# Nanobody side chains against a bacterial DUF4249 family protein

The target was a DUF4249 family protein from bacteria.

Target sequence: MKYLVQLSIVMMFLIHGCVKPPEYSDGLLENIPAVINESDYFSLSILGDNYTDNKEWGLLFSTNPANLLLTTVIVKDVNIAASDSNFLYLINDLGDTVFNAIILNDFIFTSLDSLNVIGNPKKVIFDGKKFTGRLEYQMIINN

Starting nanobody, numbered sequentially along the chain: EVQLVESGGGVVQPGGSLRLSCVASRIISDSNIIAWYRQTPGNQRDWLATIFGRGKTDYADSVKGRFTVSRDNAKNTVYLQMNSLRPEDTALYYCRDNLNNYWGQGTLVTVSS

Folding the sequences together gives this model.
């Protein structure tokens, strides 16, 4: 009796935990980028519905050359015309473009980069044209 | 591989204007990122301006309002229009394909009375 109830509770908890969508994704406003911009963390979330805009965000990272940058880009539910290219750029403090993504279809990208190689991240740019889909872009400075 | 050739440098008086050209040996698409840099002897190259795929531009504070970068895809050319030139703008000017790390040979600009 006791273990059956406990097992049922655990099974219900595991089922609930496995299938829930991310709450912050459900709370995103269409065509309004959600940004977290901290000294060791940057997050950009876009829920697009024919979203056309050019936005940029100055990064606030506290860095040194020994740091590593963990980058994750998740693009899902893309529905855009092949002629409507969408771009995501990362610019360092020397003016160099150190990351460029052309958003055409769904993808996942992860990278770990040394700041003594790529320079200090300074700015993120989203250049969108009729973007329909979901974009999640995160950067973490190692510590 | 891409070759970039700068031209349009020369000698001008302070307050003058010059238009630099950067011609690519291959077709430049909207996914290419072209930037202008300048260098004086003994110093590292300074970034000046970038033109991104769909024509977004970005400028260093030192040249904002005086310099304008533009692109003519039909001519495979990126331009740097330089107005209100000052003696401190004297340098060797380079264009660069920022994604593929290709540099031009440079064109010399001298601002002198």
């Amino acid at each position: 009796m006791k273990y059956l109830v406990q097992l049922s509770i655990v099974m219900m908890f595991l089922i609930h935990g496995c299938v829930k969508p991310p709450e912050y994704s459900d709370g995103l406003l269409e065509n309004i980028p959600a940004v977290i911009n901290e000294s060791d963390y940057f997050s950009l979330s876009i829920l697009g519905d024919n979203y056309t805009d050019n936005k940029e965000w100055g990064l606030l990272f506290s860095t040194n050359p020994a740091n590593l940058l963990l980058t994750t880009v998740i693009v899902k539910d893309v529905n855009i015309a092949a002629s409507d290219s969408n771009f995501l750029y990362l610019i360092n403090d020397l003016g160099d473009t150190v990351f460029n993504a052309i958003i055409l279809n769904d993808f996942i990208f992860t990278s770990l980069d040394s700041l003594n190689v790529i320079g200090n991240p300074k700015k993120v740019i989203f250049d969108g044209k009729k973007f329909t889909g979901r974009l999640e872009y995160q950067m973490i400075i190692n510590n | 591989e891409v070759q970039l050739v700068e031209s349009g440098g020369g000698v001008v008086q302070p307050g003058g204007s010059l238009r630099l050209s950067c011609v690519a040996s291959r077709i430049i698409s909207d996914s290419n990122i072209i930037a202008w840099y300048r260098q004086t002897p003994g110093n590292q190259r300074d970034w000046l301006a970038t033109i991104f795929g769909r024509g977004k531009t970005d400028y260093a504070d030192s040249v904002k309002g005086r310099f304008t970068v533009s692109r003519d895809n039909a001519k495979n050319t990126v331009y740097l229009q330089m107005n209100s030139l000052r003696p401190e703008d004297t340098a060797l000017y380079y264009c660069r394909d920022n994604l593929n790390n290709y540099w031009g040979q440079g064109t010399l600009v001298t601002v002198s009375s």

All structures and binding effects described here were predicted by computation, not measured.

## CDR3 and the target's G95–N100 stretch

Trial 1 made the change N98Q in the binder's CDR3, which was predicted to be advantageous compared with the starting design. Asparagine had only grazed target G95, D96 and T97. Glutamine formed hydrogen bonds to the backbone of G95 and T97 and to the T97 side chain. Its extra methylene probably brought the same amide group within reach of this target loop. The variant became the reference, the best design so far and the basis for further changes.

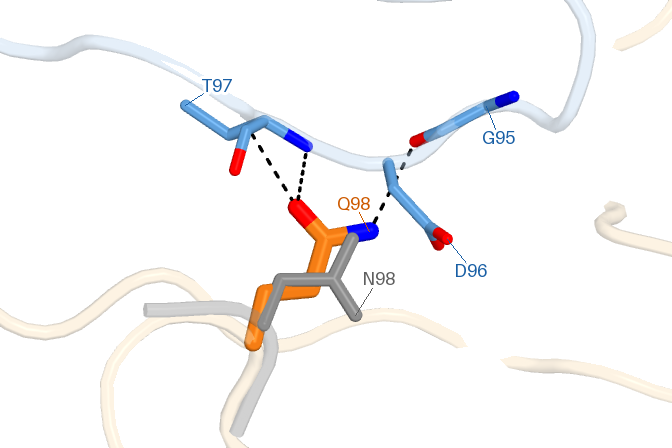
N98Q beside target G95, D96 and T97, with the old side chain in gray, the new one in orange and target residues in blue. Only one of the repeated predictions is pictured each time, with dashes for its possible hydrogen bonds; only those that persist from model to model count as bonds in the text.

In trial 2, the neighbouring CDR3 change L99K was predicted to be damaging. Leucine had rested against target N100, whereas lysine found no lasting partner. Binder I33 picked up a contact with target N100, and binder D30 lost its contact with target F87. A flexible, charged side chain seemed a poor substitute for leucine's compact packing surface, and L99 stayed.

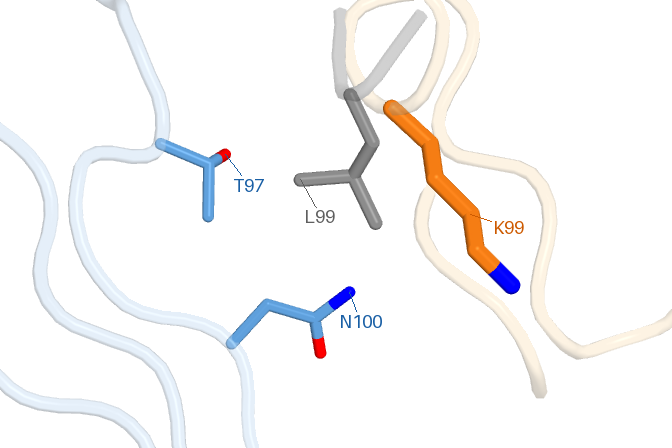
L99K with target T97 and N100.

## The three CDRs across the target's strands and loop

Trial 3 tested I33M in CDR1, and the change was predicted to be severely damaging. Isoleucine had lain against target Y89 and T97, but with methionine the binder could not be placed reliably. Both residues are hydrophobic, so the short, branched shape of isoleucine may have been what mattered.

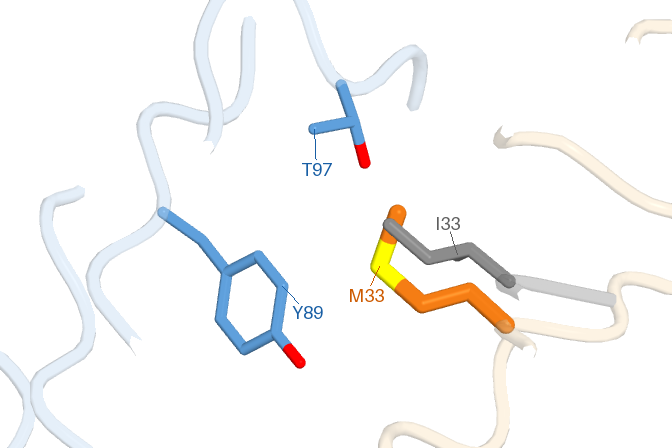
I33M with target Y89 and T97.

F52Y, the CDR2 change in trial 4, was predicted to be strongly damaging. Phenylalanine had sat on a hydrophobic patch formed by target strand residues Y89, I91 and I125. The tyrosine variant gave no dependable binding arrangement. Its added hydroxyl may have crowded the patch or been buried without a hydrogen-bond partner.

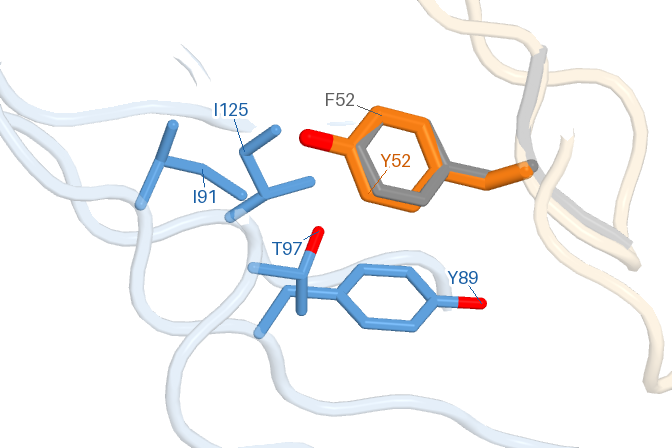
F52Y laid onto the reference pose, with target Y89, I91, T97 and I125.

Trial 5 returned to CDR3 with Q98L, which was predicted to be highly damaging. Leucine's side chain could not supply glutamine's hydrogen bonds to target G95 and T97, and the binder's position became uncertain. The original asparagine had also lacked those bonds, so placing a nonpolar group beside a polar loop may have carried a cost of its own.

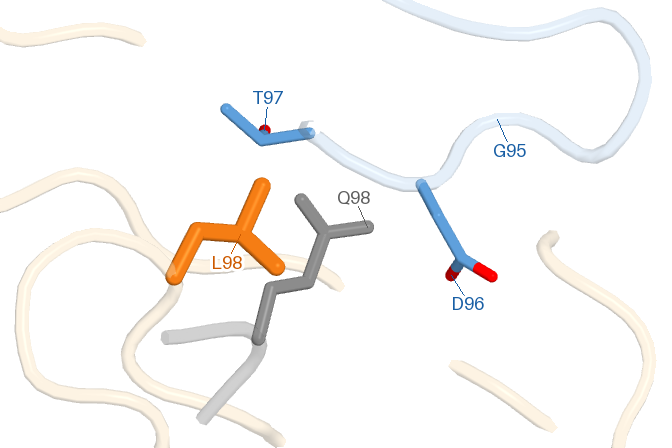
Q98L with target G95, D96 and T97.

In trial 6, Q98K was likewise predicted to be very damaging. Lysine might have seemed a natural partner for the nearby target D96, yet no credible complex emerged. The bonds to target G95 and T97 probably relied on the geometry of glutamine's amide, which both donates and accepts hydrogen bonds. Lysine is longer and only donates.

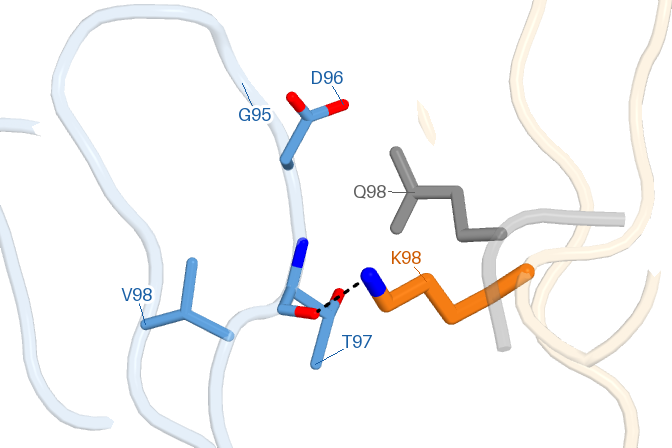
Q98K with target G95, D96, T97 and V98.

Trial 7 introduced D58E in CDR2, a change predicted to be severely damaging. Aspartate had formed a salt bridge with target K123. Glutamate kept the charge but left the binding mode unresolved. Its extra length may have misaligned the bridge or brought the acid closer to target E56, though there were no reliable new contacts to confirm either idea.

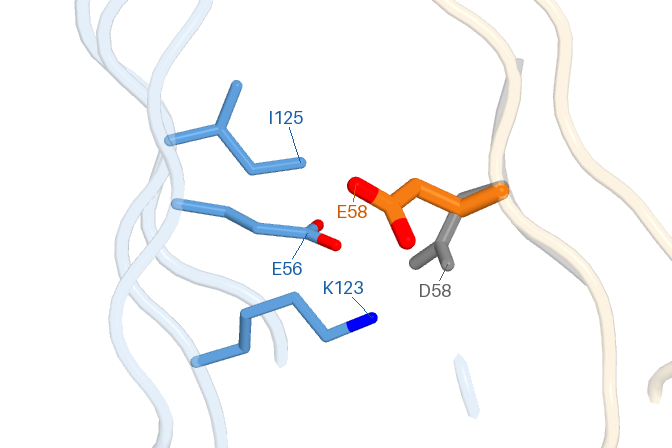
D58E laid onto the reference pose, with target E56, K123 and I125.

For trial 8, the CDR2 change F52P was predicted to be strongly damaging. It removed the ring that had covered target Y89, I91 and I125, and the binder no longer had a well-defined position. Proline was probably too small to span the patch and may also have distorted the local backbone.

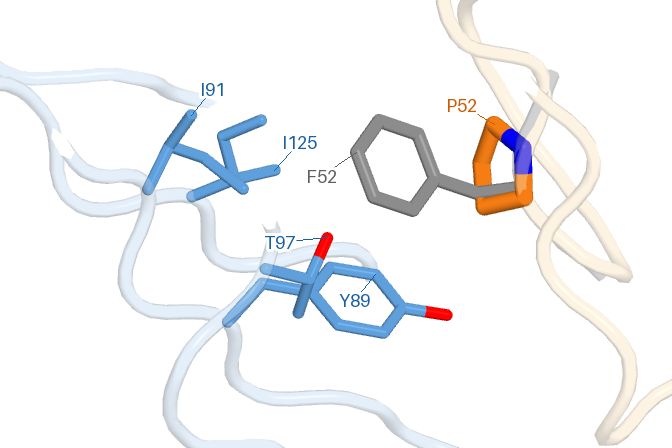
F52P laid onto the reference pose, with target Y89, I91, T97 and I125.

Trial 9 enlarged the same side chain with F52W, and this too was predicted to be highly damaging. Tryptophan retained aromatic character, but no trustworthy fit replaced phenylalanine's packing against target Y89, I91 and I125. Together with the tyrosine result, this suggested that the site had little spare room.

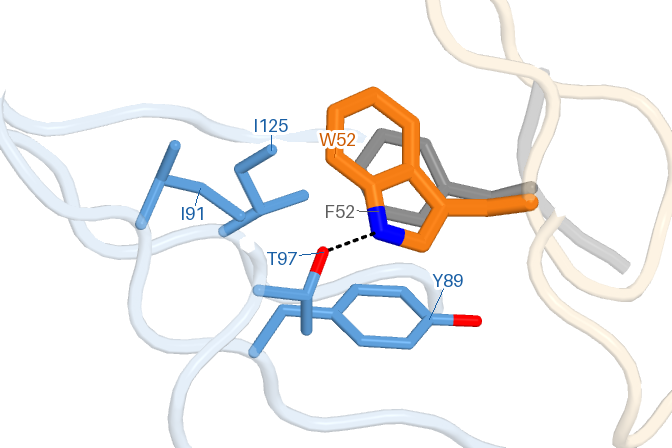
F52W with target Y89, I91, T97 and I125.

The CDR3 change Q98D, in trial 10, was predicted to be severely damaging. Where glutamine had bonded to target G95 and T97, aspartate yielded no convincing arrangement. It is shorter, cannot donate hydrogen bonds from its side chain, and may have been repelled by target D96. Of the residues tried here, only the neutral amides appeared compatible with the loop.

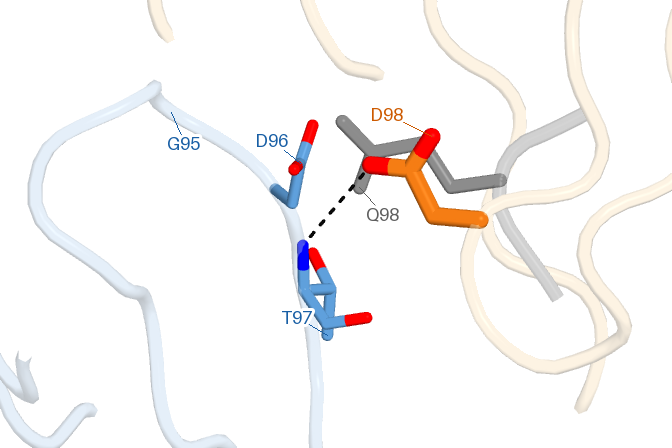
Q98D with target G95, D96 and T97.

Trial 11 placed D30I in CDR1 and was predicted to be very damaging. Isoleucine touched target F87, just as aspartate had, but the binder shifted on the target. The local contact did not explain the loss. Pairing a hydrophobic side chain with an aromatic neighbour was evidently not enough to improve the modelled interface.

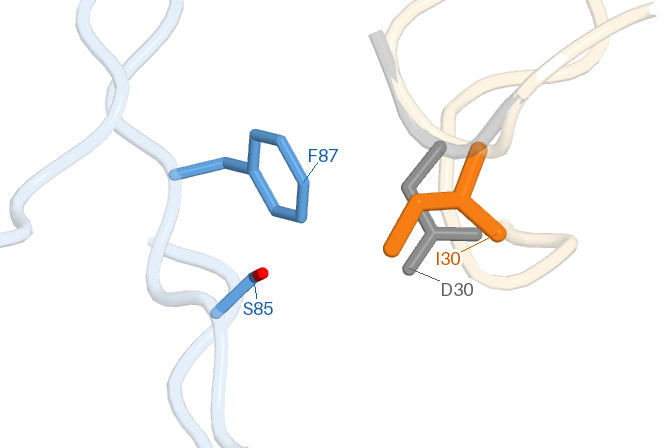
D30I with target S85 and F87.

In trial 12, F52I in CDR2 was predicted to be strongly damaging. Isoleucine preserved the hydrophobic character facing target Y89, I91 and I125, yet the complex could not be modelled with confidence. Larger, smaller and more polar replacements had all fared badly, which pointed to a need for the size and flatness of a plain phenyl ring. The reference still carried only N98Q.

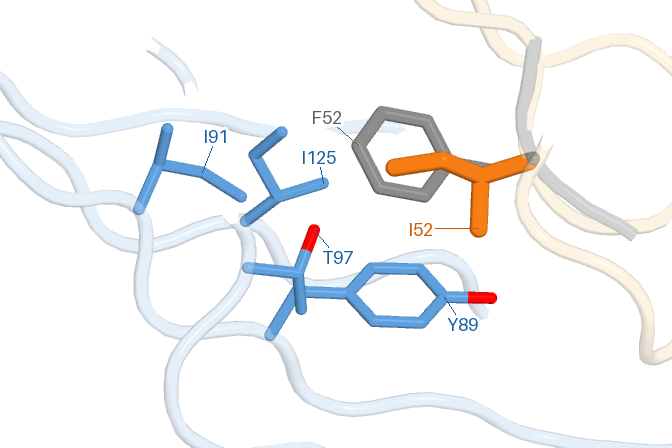
F52I laid onto the reference pose, with target Y89, I91, T97 and I125.

## The CDR2 turn and the edge of CDR3

Trial 13 made the CDR2 change K56L, which was predicted to be advantageous. Lysine had lain along target N54 and I125 and formed a salt bridge with target E56. Leucine kept the N54 contact, gave up the other two and packed against target D127. An exposed salt bridge can contribute little once the costs of shedding water and fixing a flexible side chain are paid, which may explain why compact packing did better. K56L joined N98Q in the reference.

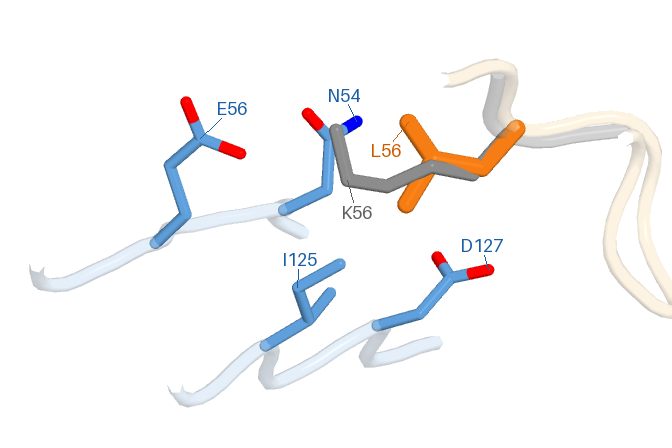
K56L with target N54, E56, I125 and D127.

R54H, also in CDR2, was predicted to be damaging in trial 14. Arginine had hydrogen-bonded to the backbone of target S85 and D127, formed a salt bridge with D127, and leaned on F87 and K129. Histidine touched target S85, F87 and K129 but made none of those polar bonds, probably because it is shorter and mostly uncharged. A new contact between binder Q98 and target D96 did not make up the difference, and R54 was retained.

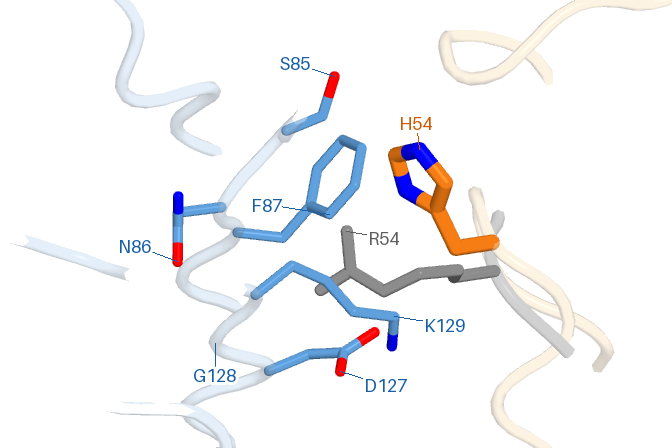
R54H with target S85, N86, F87, D127, G128 and K129.

Trial 15 tested N100Y in the binder's CDR3, and it was predicted to be tolerated, leaving the design about level with the reference. Neither side chain held a steady contact with the target, which likely explained the indifference. Elsewhere, binder I33 replaced L99 as the residue touching the target's own N100. The change was not carried forward.

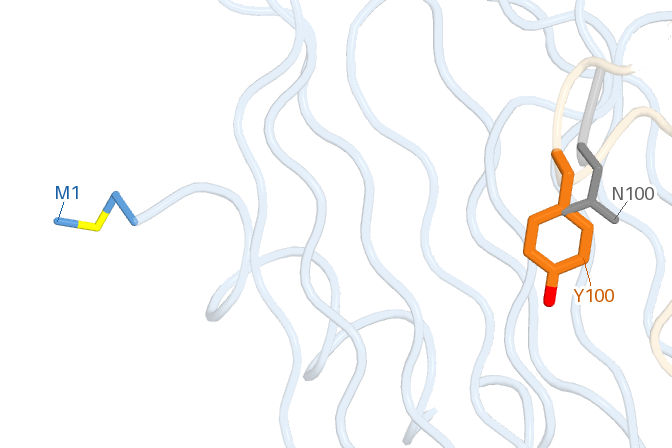
The binder's N100Y with target M1.

In trial 16, the CDR2 change G53P was predicted to be advantageous. Glycine had only brushed target Y89, whereas proline settled against target F87. Proline rings often pack well on aromatic side chains, and this one may also have stiffened the loop between binder F52 and R54. The contacts could not separate those two effects. G53P was added to the reference.

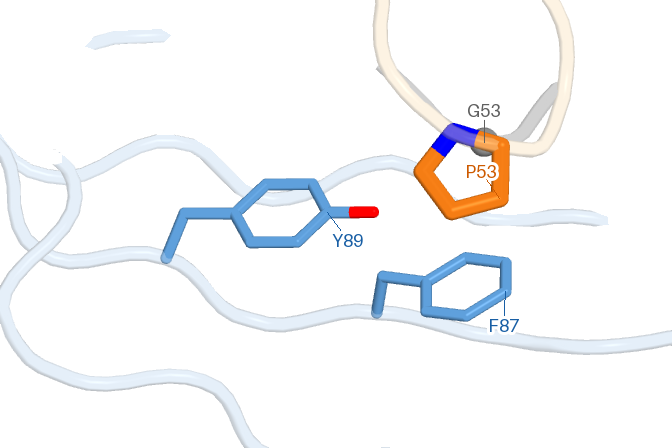
G53P with target F87 and Y89.

## The whole interface

The best design overall carried N98Q/K56L/G53P. Together these changes were predicted to be strongly advantageous relative to the start, and the interface was modelled with confidence.

Final sequence: EVQLVESGGGVVQPGGSLRLSCVASRIISDSNIIAWYRQTPGNQRDWLATIFPRGLTDYADSVKGRFTVSRDNAKNTVYLQMNSLRPEDTALYYCRDQLNNYWGQGTLVTVSS

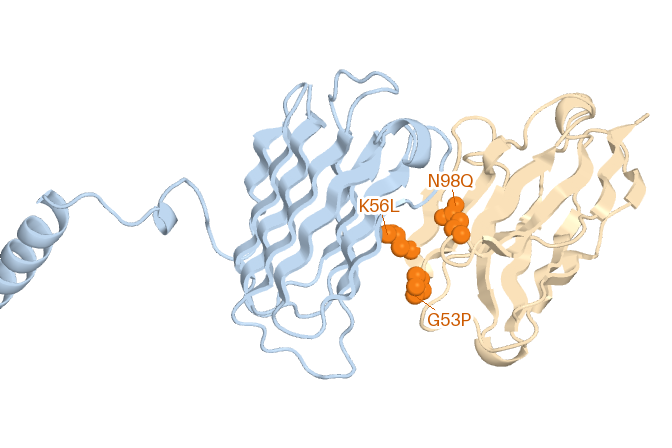
The whole final complex, with the target in pale blue, the binder in pale orange and the side chains changed by N98Q/K56L/G53P as orange spheres.

The predictions favored closely fitted hydrophobic side chains over the target's strands. Binder F52 covered target Y89, I91 and I125, and binder I33 met target Y89 and T97. Around them, the preferred binder residues were proline at 53 against target F87, leucine at 56 against target N54 and D127, and leucine at 99 against target N100.

For polar contacts, the predictions favored particular lengths as well as particular chemistry. These were glutamine at binder position 98 for target G95 and T97, arginine at 54 for target S85 and D127, and aspartate at 58 for target K123. Binder Y37 and R96 also held target D96 through a hydrogen bond and a salt bridge, respectively, and binder W47 lay against target G95, though none of these was varied.

The predictions argued against even conservative replacements at binder positions 33, 52 and 58, and against charged or nonpolar residues at 98. They also disfavored isoleucine at 30, histidine at 54 and lysine at 99. What they favored was keeping the closely fitted contacts intact, using compact packing at 56, and giving positions 53 and 98, which had scarcely reached the target, side chains able to engage it.